# Nanobody design against an Ignavibacteriota pyrophosphokinase

The target was 2-amino-4-hydroxy-6-hydroxymethyldihydropteridine pyrophosphokinase from Ignavibacteriota.

Target sequence (possibly one domain of the protein): MNEEKLNTAFIGIGSNEGDKLENIKAAIHLISKLPHCRIEKVSSFYETLPFGEIVQNNFLNAVIKISTESEPHQLFTELKNIESNLGRIIRQKWGPREIDLDILLFNDLIFSDEIITLPHKGIIYRDFVLVPLVEIEPEIIHPVFNKKLCDFIPELKTKNIINKLSKPLFIEENYLGIK

Starting nanobody (VHH), numbered sequentially along the chain: QVQLQESGGGLVQAGGSLRLSCAASGRTSGLLGTGWYRQAPGKEREFVATIIIYDWTNYADSVKGRFTISRDNAKNTVYLQMNSLKPEDTAVYYCAAFGGKIYRGNTPGESQYNYWGQGTQVTVSS

Backbone model:
Amino acid sequence: MNEEKLNTAFIGIGSNEGDKLENIKAAIHLISKLPHCRIEKVSSFYETLPFGEIVQNNFLNAVIKISTESEPHQLFTELKNIESNLGRIIRQKWGPREIDLDILLFNDLIFSDEIITLPHKGIIYRDFVLVPLVEIEPEIIHPVFNKKLCDFIPELKTKNIINKLSKPLFIEENYLGIK
Amino acid sequence: QVQLQESGGGLVQAGGSLRLSCAASGRTSGLLGTGWYRQAPGKEREFVATIIIYDWTNYADSVKGRFTISRDNAKNTVYLQMNSLKPEDTAVYYCAAFGGKIYRGNTPGESQYNYWGQGTQVTVSS
């Protein structure tokens, strides 16, 4: 008997330290292992210039679409645990490691508190969020502006994306497939 | 929880301008939007303007083009700039704020505003 509600969420993934590709692959794998969670789509991986004044390594960024029974705060906690787990594993081998996981959208929810803000602020201003999100959901609507996200692409004022990588085939074969 | 304090009301001649301020204090991180309502003597309170997260704004038809709502997040303050004032703009102006969950297509009505200021009088003489 299936009476559980599934939520749709979009997760931004970024890494700028260590083996960035392997960090993102590991994050996706751990997300796929969350209870009652299924990865529905994975964007291409984008190499991007760091944002802001601080000198940093380039990022590798992606967006994924998931189905989950988790509510927003539970999902946030699960993602923060994954960030911590990956950091602890990497530091046991080579030292500090960085993976950032952000909830970008959760259904059509508009919500803010001390912990989360949905929709995520960066969606319409950061090409490394907007472009991969539109890649996997071309018709998606921004809940606040009630406007397709693709219509914000011409309004972007900065370009941080410098390269688009093909999606690794193993991710589509290993994580997609649960209805 | 959240306290709202209006300021900037007063007496002004028709055609003049005033700027109202609404300072918020307390647990403001959960607020999704802040707006202005007004109530003239003997009338029901009516919507004037609202601003929500990411600076999406909406105005009553009677004030469009004359009033501008804005905010300064560093000061937790929302402003209502009122230009080209008319005698019919005379009212007590209330700042109001709301939080909680909303979804696309669900515009909050007056009853969803959880927090209200005490009001500030605006009087426009001819």

Nothing here was measured; all structures and outcomes were predicted.

## CDR2 and the neighbouring CDR3 contacts

The Ile52Gly variant looked, in the prediction, like a far worse binder than the starting design. Ile52, in the binder's CDR2, had rested against target Val144, whereas glycine kept no stable contact. Removing the side chain probably left a gap beside this hydrophobic residue and may also have loosened the loop. The starting design remained the current lead.

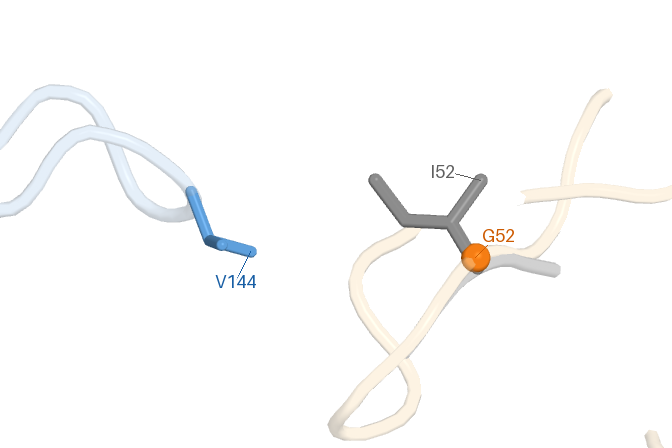
Ile52Gly beside target Val144, with the old side chain in gray, the new one in orange and target residues in blue. Here and below, any dashes link polar atoms that lie close in one sampled model; the description keeps to bonds found in a majority of the models.

According to the model, Ile53Leu and Trp56Ser together likely enhanced binding. In CDR2, Leu53 kept the isoleucine's contacts with target Ile110 and Val144 and also reached Thr117. Ser56 still met target Phe145 but gave up the tryptophan's contact with Val144. Leucine branches farther from the backbone than isoleucine, which may have suited this patch, although the step did not separate the two replacements. Both were carried forward in the new lead.

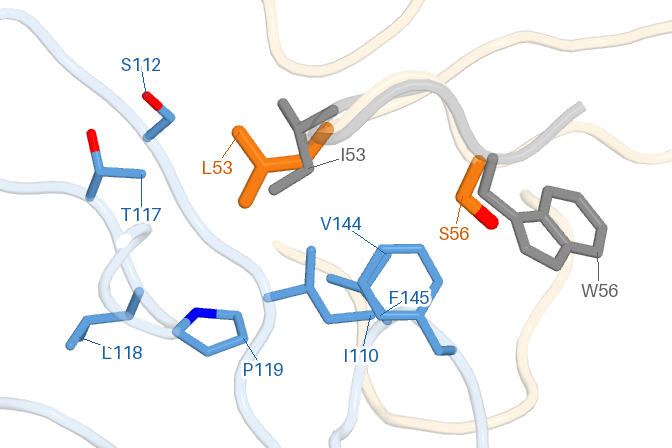
Ile53Leu and Trp56Ser, with target residues including Ile110, Thr117, Val144 and Phe145.

Carrying Tyr54Ala and Gly100Met, the nanobody was predicted to bind far more weakly than the current lead. Tyr54 in CDR2 had hydrogen-bonded to the backbone of target Pro119 and Lys121 while nestling against both, along with His142 and Phe145. Gly100 in CDR3 had only grazed target Ile110 and Phe111. The variant could not be placed reliably on the target, so its contacts were unknown. Losing the tyrosine's ring and hydroxyl was a plausible cause, though crowding by methionine could have contributed. Neither replacement was kept.

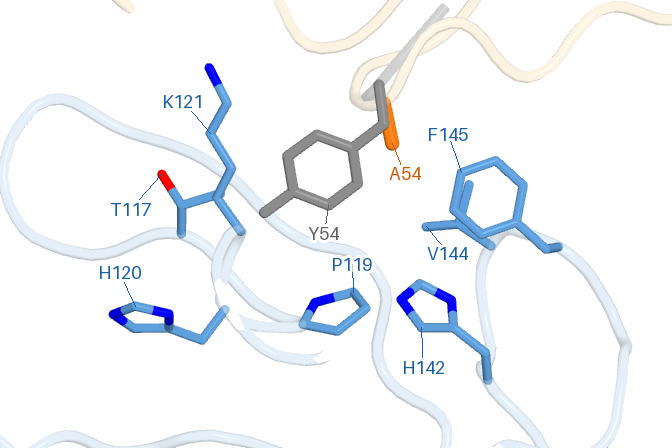
Tyr54Ala laid onto the earlier design's pose, near target Pro119, Lys121, His142 and Phe145.

The Lys101Pro variant was modelled as neither a better nor a worse binder than the current lead. Lys101 in CDR3 had lain against target Leu109 and Phe111, and proline retained only Phe111. This suggested that the positive charge mattered little beside these hydrophobic residues and that a compact nonpolar ring could serve about as well. Lys101 stayed.

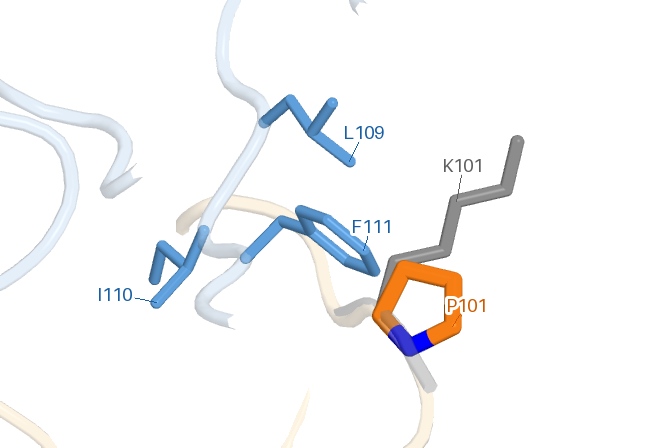
Lys101Pro beside target Leu109, Ile110 and Phe111.

The model indicated that Ser56Gly with Ile102Leu likely diminished binding. Gly56 lost the serine's contact with target Phe145 and only brushed Val144. In CDR3, Leu102 behaved like the isoleucine, pressing against target Ile110 and sharing a backbone hydrogen bond with it. The visible loss was therefore at position 56, where glycine might also have made CDR2 more flexible, but this step alone could not assign the cause. The current lead was unchanged.

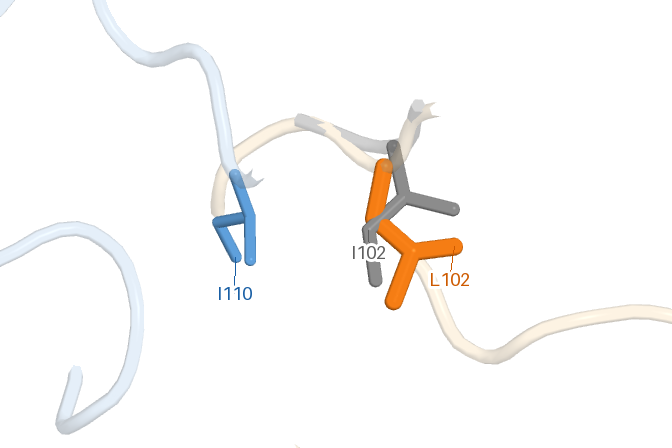
Ile102Leu beside target Ile110.

## CDR1 and the contacts around target Asp108

With Ser29Gly and Lys101Pro, the nanobody was expected to bind about as well as the current lead. Ser29 in CDR1 had touched target Glu114, and glycine had no lasting partner. Pro101 again kept target Phe111 and let go of Leu109. Both lost contacts appeared dispensable, but the pair brought no gain and was not adopted.

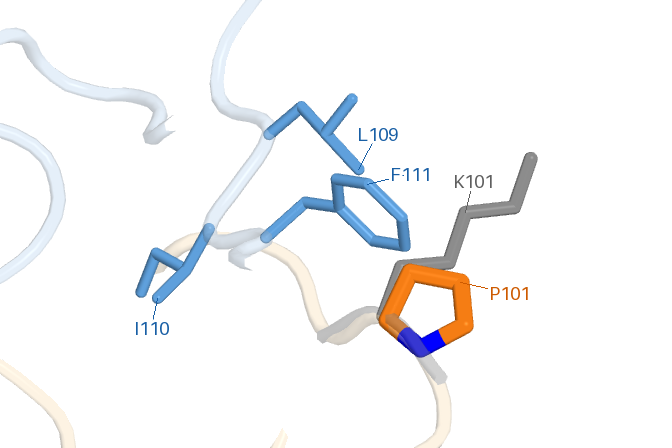
Lys101Pro with target Leu109, Ile110 and Phe111.

The variant with Ser29Lys and Arg104Ile looked like a far worse binder than the current lead in the model. Lys29 touched target Glu114 as serine had. Arg104 in CDR3 had formed a salt bridge and a backbone hydrogen bond with target Asp108, and had also lain against Ile141, Pro143 and Asn146. Ile104 preserved backbone bonding and most of the packing but lost the salt bridge and the Asn146 contact. A short nonpolar side chain probably suited these polar partners poorly, although an effect of Lys29 could not be excluded. Both replacements were dropped.

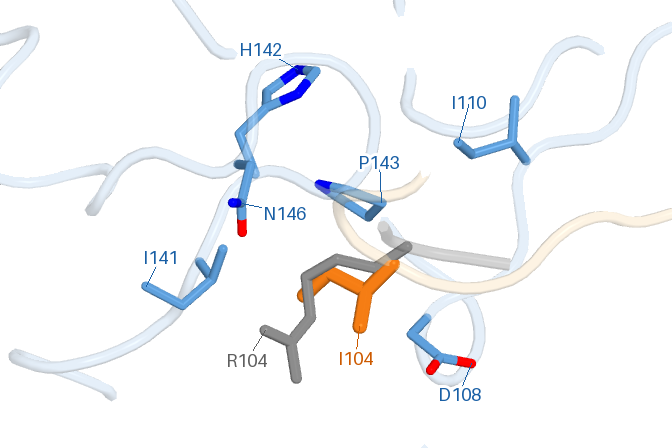
Arg104Ile among target residues including Asp108, Ile141, Pro143 and Asn146.

By the model's account, Ser56Trp with Arg104Met likely diminished binding greatly. The nanobody shifted on the target, and Trp56 met target Lys121, Ile124, His142, Val144 and Phe145 and hydrogen-bonded to Tyr125. Met104, however, touched only target Ile110, losing all the arginine's interactions, including those with Asp108. Binder Leu53 also parted from target Thr117, and binder Tyr54 from target Pro119 and Phe145. The tryptophan's broad new contacts apparently could not offset these losses, and the current lead stood.

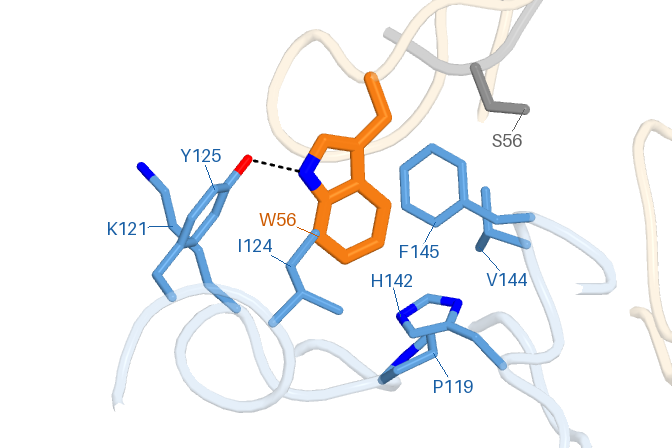
Ser56Trp with target residues including Lys121, Ile124, Tyr125, His142, Val144 and Phe145.

Carrying Leu32Arg, the nanobody was computed to be a far weaker binder than the current lead. Leu32 in CDR1 had sat against target Ile110 and Phe111, and the arginine variant yielded no dependable binding arrangement. A long, charged side chain was probably hard to accommodate on this hydrophobic patch, where it would have to shed water. Leu32 was retained.

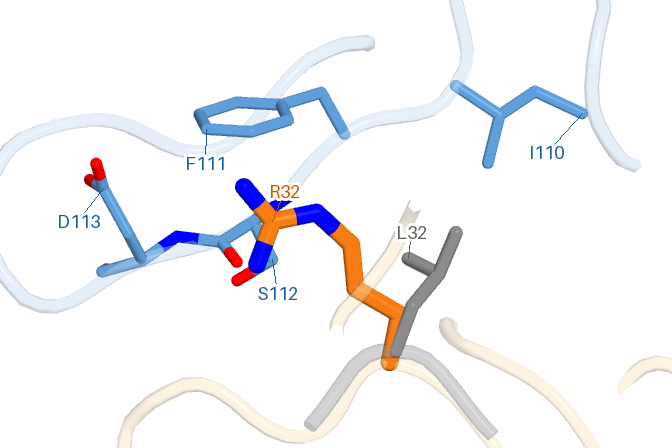
Leu32Arg laid onto the earlier design's pose, beside target Ile110, Phe111, Ser112 and Asp113.

The variant combining Leu53Ile and Arg104Asn was predicted to be a far worse binder than the current lead. Returning to Ile53 removed the contact with target Thr117. Asn104 kept the backbone hydrogen bond to target Asp108 and still touched it and Pro143, but lost the salt bridge and no longer reached Ile141 or Asn146. Polarity without arginine's length and charge seemed insufficient, though the reversion at position 53 may have shared the cost. Neither was kept.

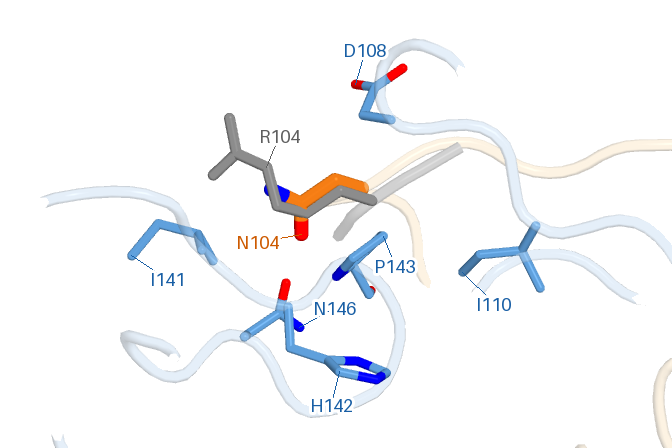
Arg104Asn near target Asp108, Ile141, Pro143 and Asn146.

## CDR3 and the patch around target Phe145

From what the model showed, Ile102Leu on its own likely enhanced binding. Both side chains lay against target Ile110 with the same backbone hydrogen bond, so the contacts did not explain the gain. The result did suggest that the earlier setback with Ser56Gly and Ile102Leu had come from the glycine or from the combination. Leu102 became part of the current lead.

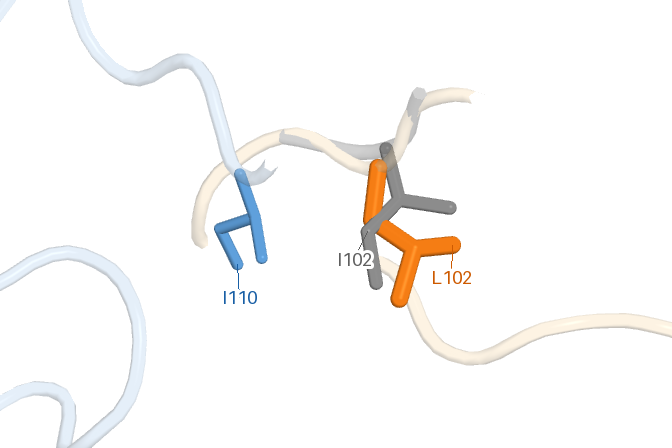
Ile102Leu next to target Ile110.

With Tyr54Trp and Arg104Lys, the nanobody was expected to bind far more weakly than the current lead. No trustworthy placement emerged, although both replacements stayed within their chemical class. Tryptophan is bulkier than tyrosine and lacks its hydroxyl, so it may have failed to reproduce the hydrogen bonds to the backbone of target Pro119 and Lys121. Lysine keeps the charge but lacks the flat, branched tip of arginine, which in the current lead had a salt bridge to target Asp108 and a hydrogen bond to Asn146. Either change could have been responsible, and both were discarded.

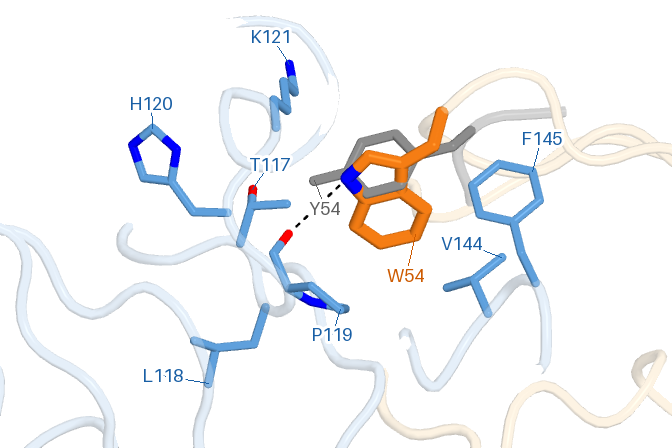
Tyr54Trp with target residues including Pro119, Lys121, Val144 and Phe145.

The Ser56Ala variant looked no better or worse than the current lead in predicted binding. Serine had contacted target Phe145, while alanine only skimmed Val144 and Phe145. Neither the hydroxyl nor close packing seemed necessary here, which made backbone flexibility a likelier explanation for glycine's apparent cost. Ser56 stayed.

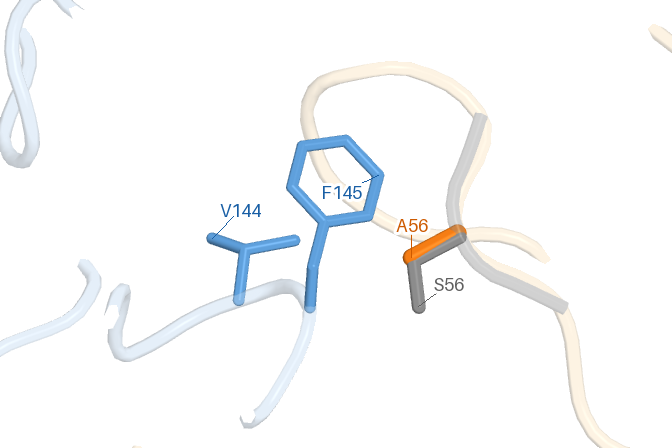
Ser56Ala beside target Val144 and Phe145.

The model suggested that Asn106Gln and Gly109Thr, both in the binder's CDR3, likely enhanced binding. Neither position held a persistent target contact before or after, but nearby binder Gly105 gained a backbone-to-backbone hydrogen bond with target Pro143. The pair may have reshaped or steadied the loop so that this bond could form, though their separate contributions were unknown. Both were carried forward.

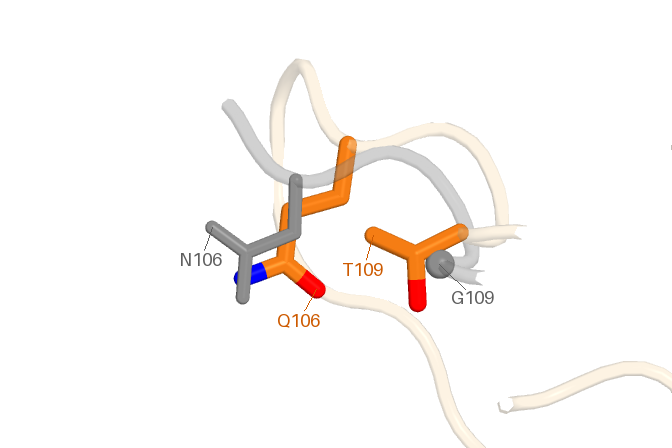
Asn106Gln and Gly109Thr, with no target residue close enough to be drawn.

Carrying Ser56Trp, the nanobody was probably no different from the current lead in modelled binding. Ser56 by now made only glancing contact with target Val144 and Phe145, and tryptophan settled against both without evident benefit, so serine was retained. Although the background had changed, this result pointed to Arg104Met as the main liability in its pairing with Ser56Trp, and to Ile53Leu as the likelier source of the gain made alongside Trp56Ser.

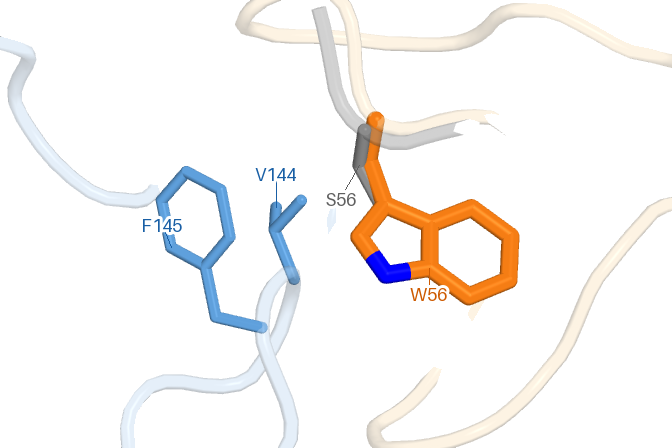
Ser56Trp beside target Val144 and Phe145.

## The whole interface

The best design carried Ile53Leu, Trp56Ser, Ile102Leu, Asn106Gln and Gly109Thr. It was predicted to bind far better than the starting nanobody, and its interface was modelled with confidence.

Final sequence: QVQLQESGGGLVQAGGSLRLSCAASGRTSGLLGTGWYRQAPGKEREFVATIILYDSTNYADSVKGRFTISRDNAKNTVYLQMNSLKPEDTAVYYCAAFGGKLYRGQTPTESQYNYWGQGTQVTVSS

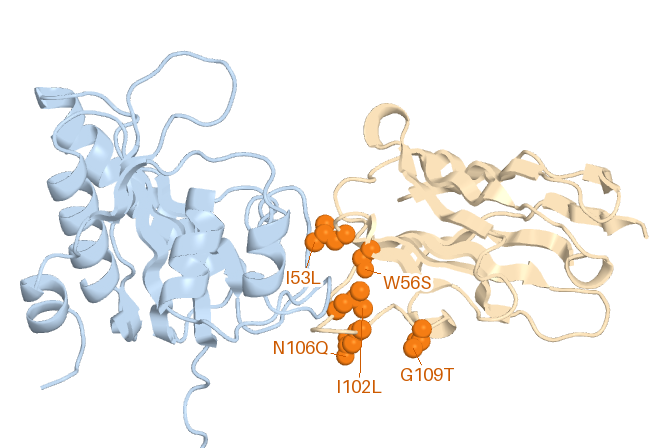
The whole final complex, with the target in pale blue, the binder in pale orange and side chains that differ from the start as orange spheres.

The predictions favored hydrophobic side chains over target Ile110, Phe111 and Val144, supplied by leucines at binder positions 32, 53 and 102. They also strongly preferred isoleucine to glycine at binder position 52, although Ile52 was not among the final contacts. Beside this patch they favored binder Tyr54, which combined aromatic packing with hydrogen bonds to the backbone of target Pro119 and Lys121.

In CDR3, the favored arrangement bonded the backbones of binder Leu102, Arg104 and Gly105 to those of target Ile110, Asp108 and Pro143, respectively, apparently helped by the binder's Gln106 and Thr109 as a pair. Every variant that replaced Tyr54 or Arg104 fared far worse, though each carried a second replacement. The Arg104 salt bridge was absent from the final model, which had one between binder Arg27 and target Glu114, so reach and shape at position 104 may have mattered alongside charge.

Binder positions 29, 56 and 101 were more forgiving, accepting glycine at 29, alanine or tryptophan at 56, and proline at 101. Overall, the predictions favored keeping Tyr54 and Arg104 while avoiding arginine at 32, glycine at 52 and probably glycine at 56.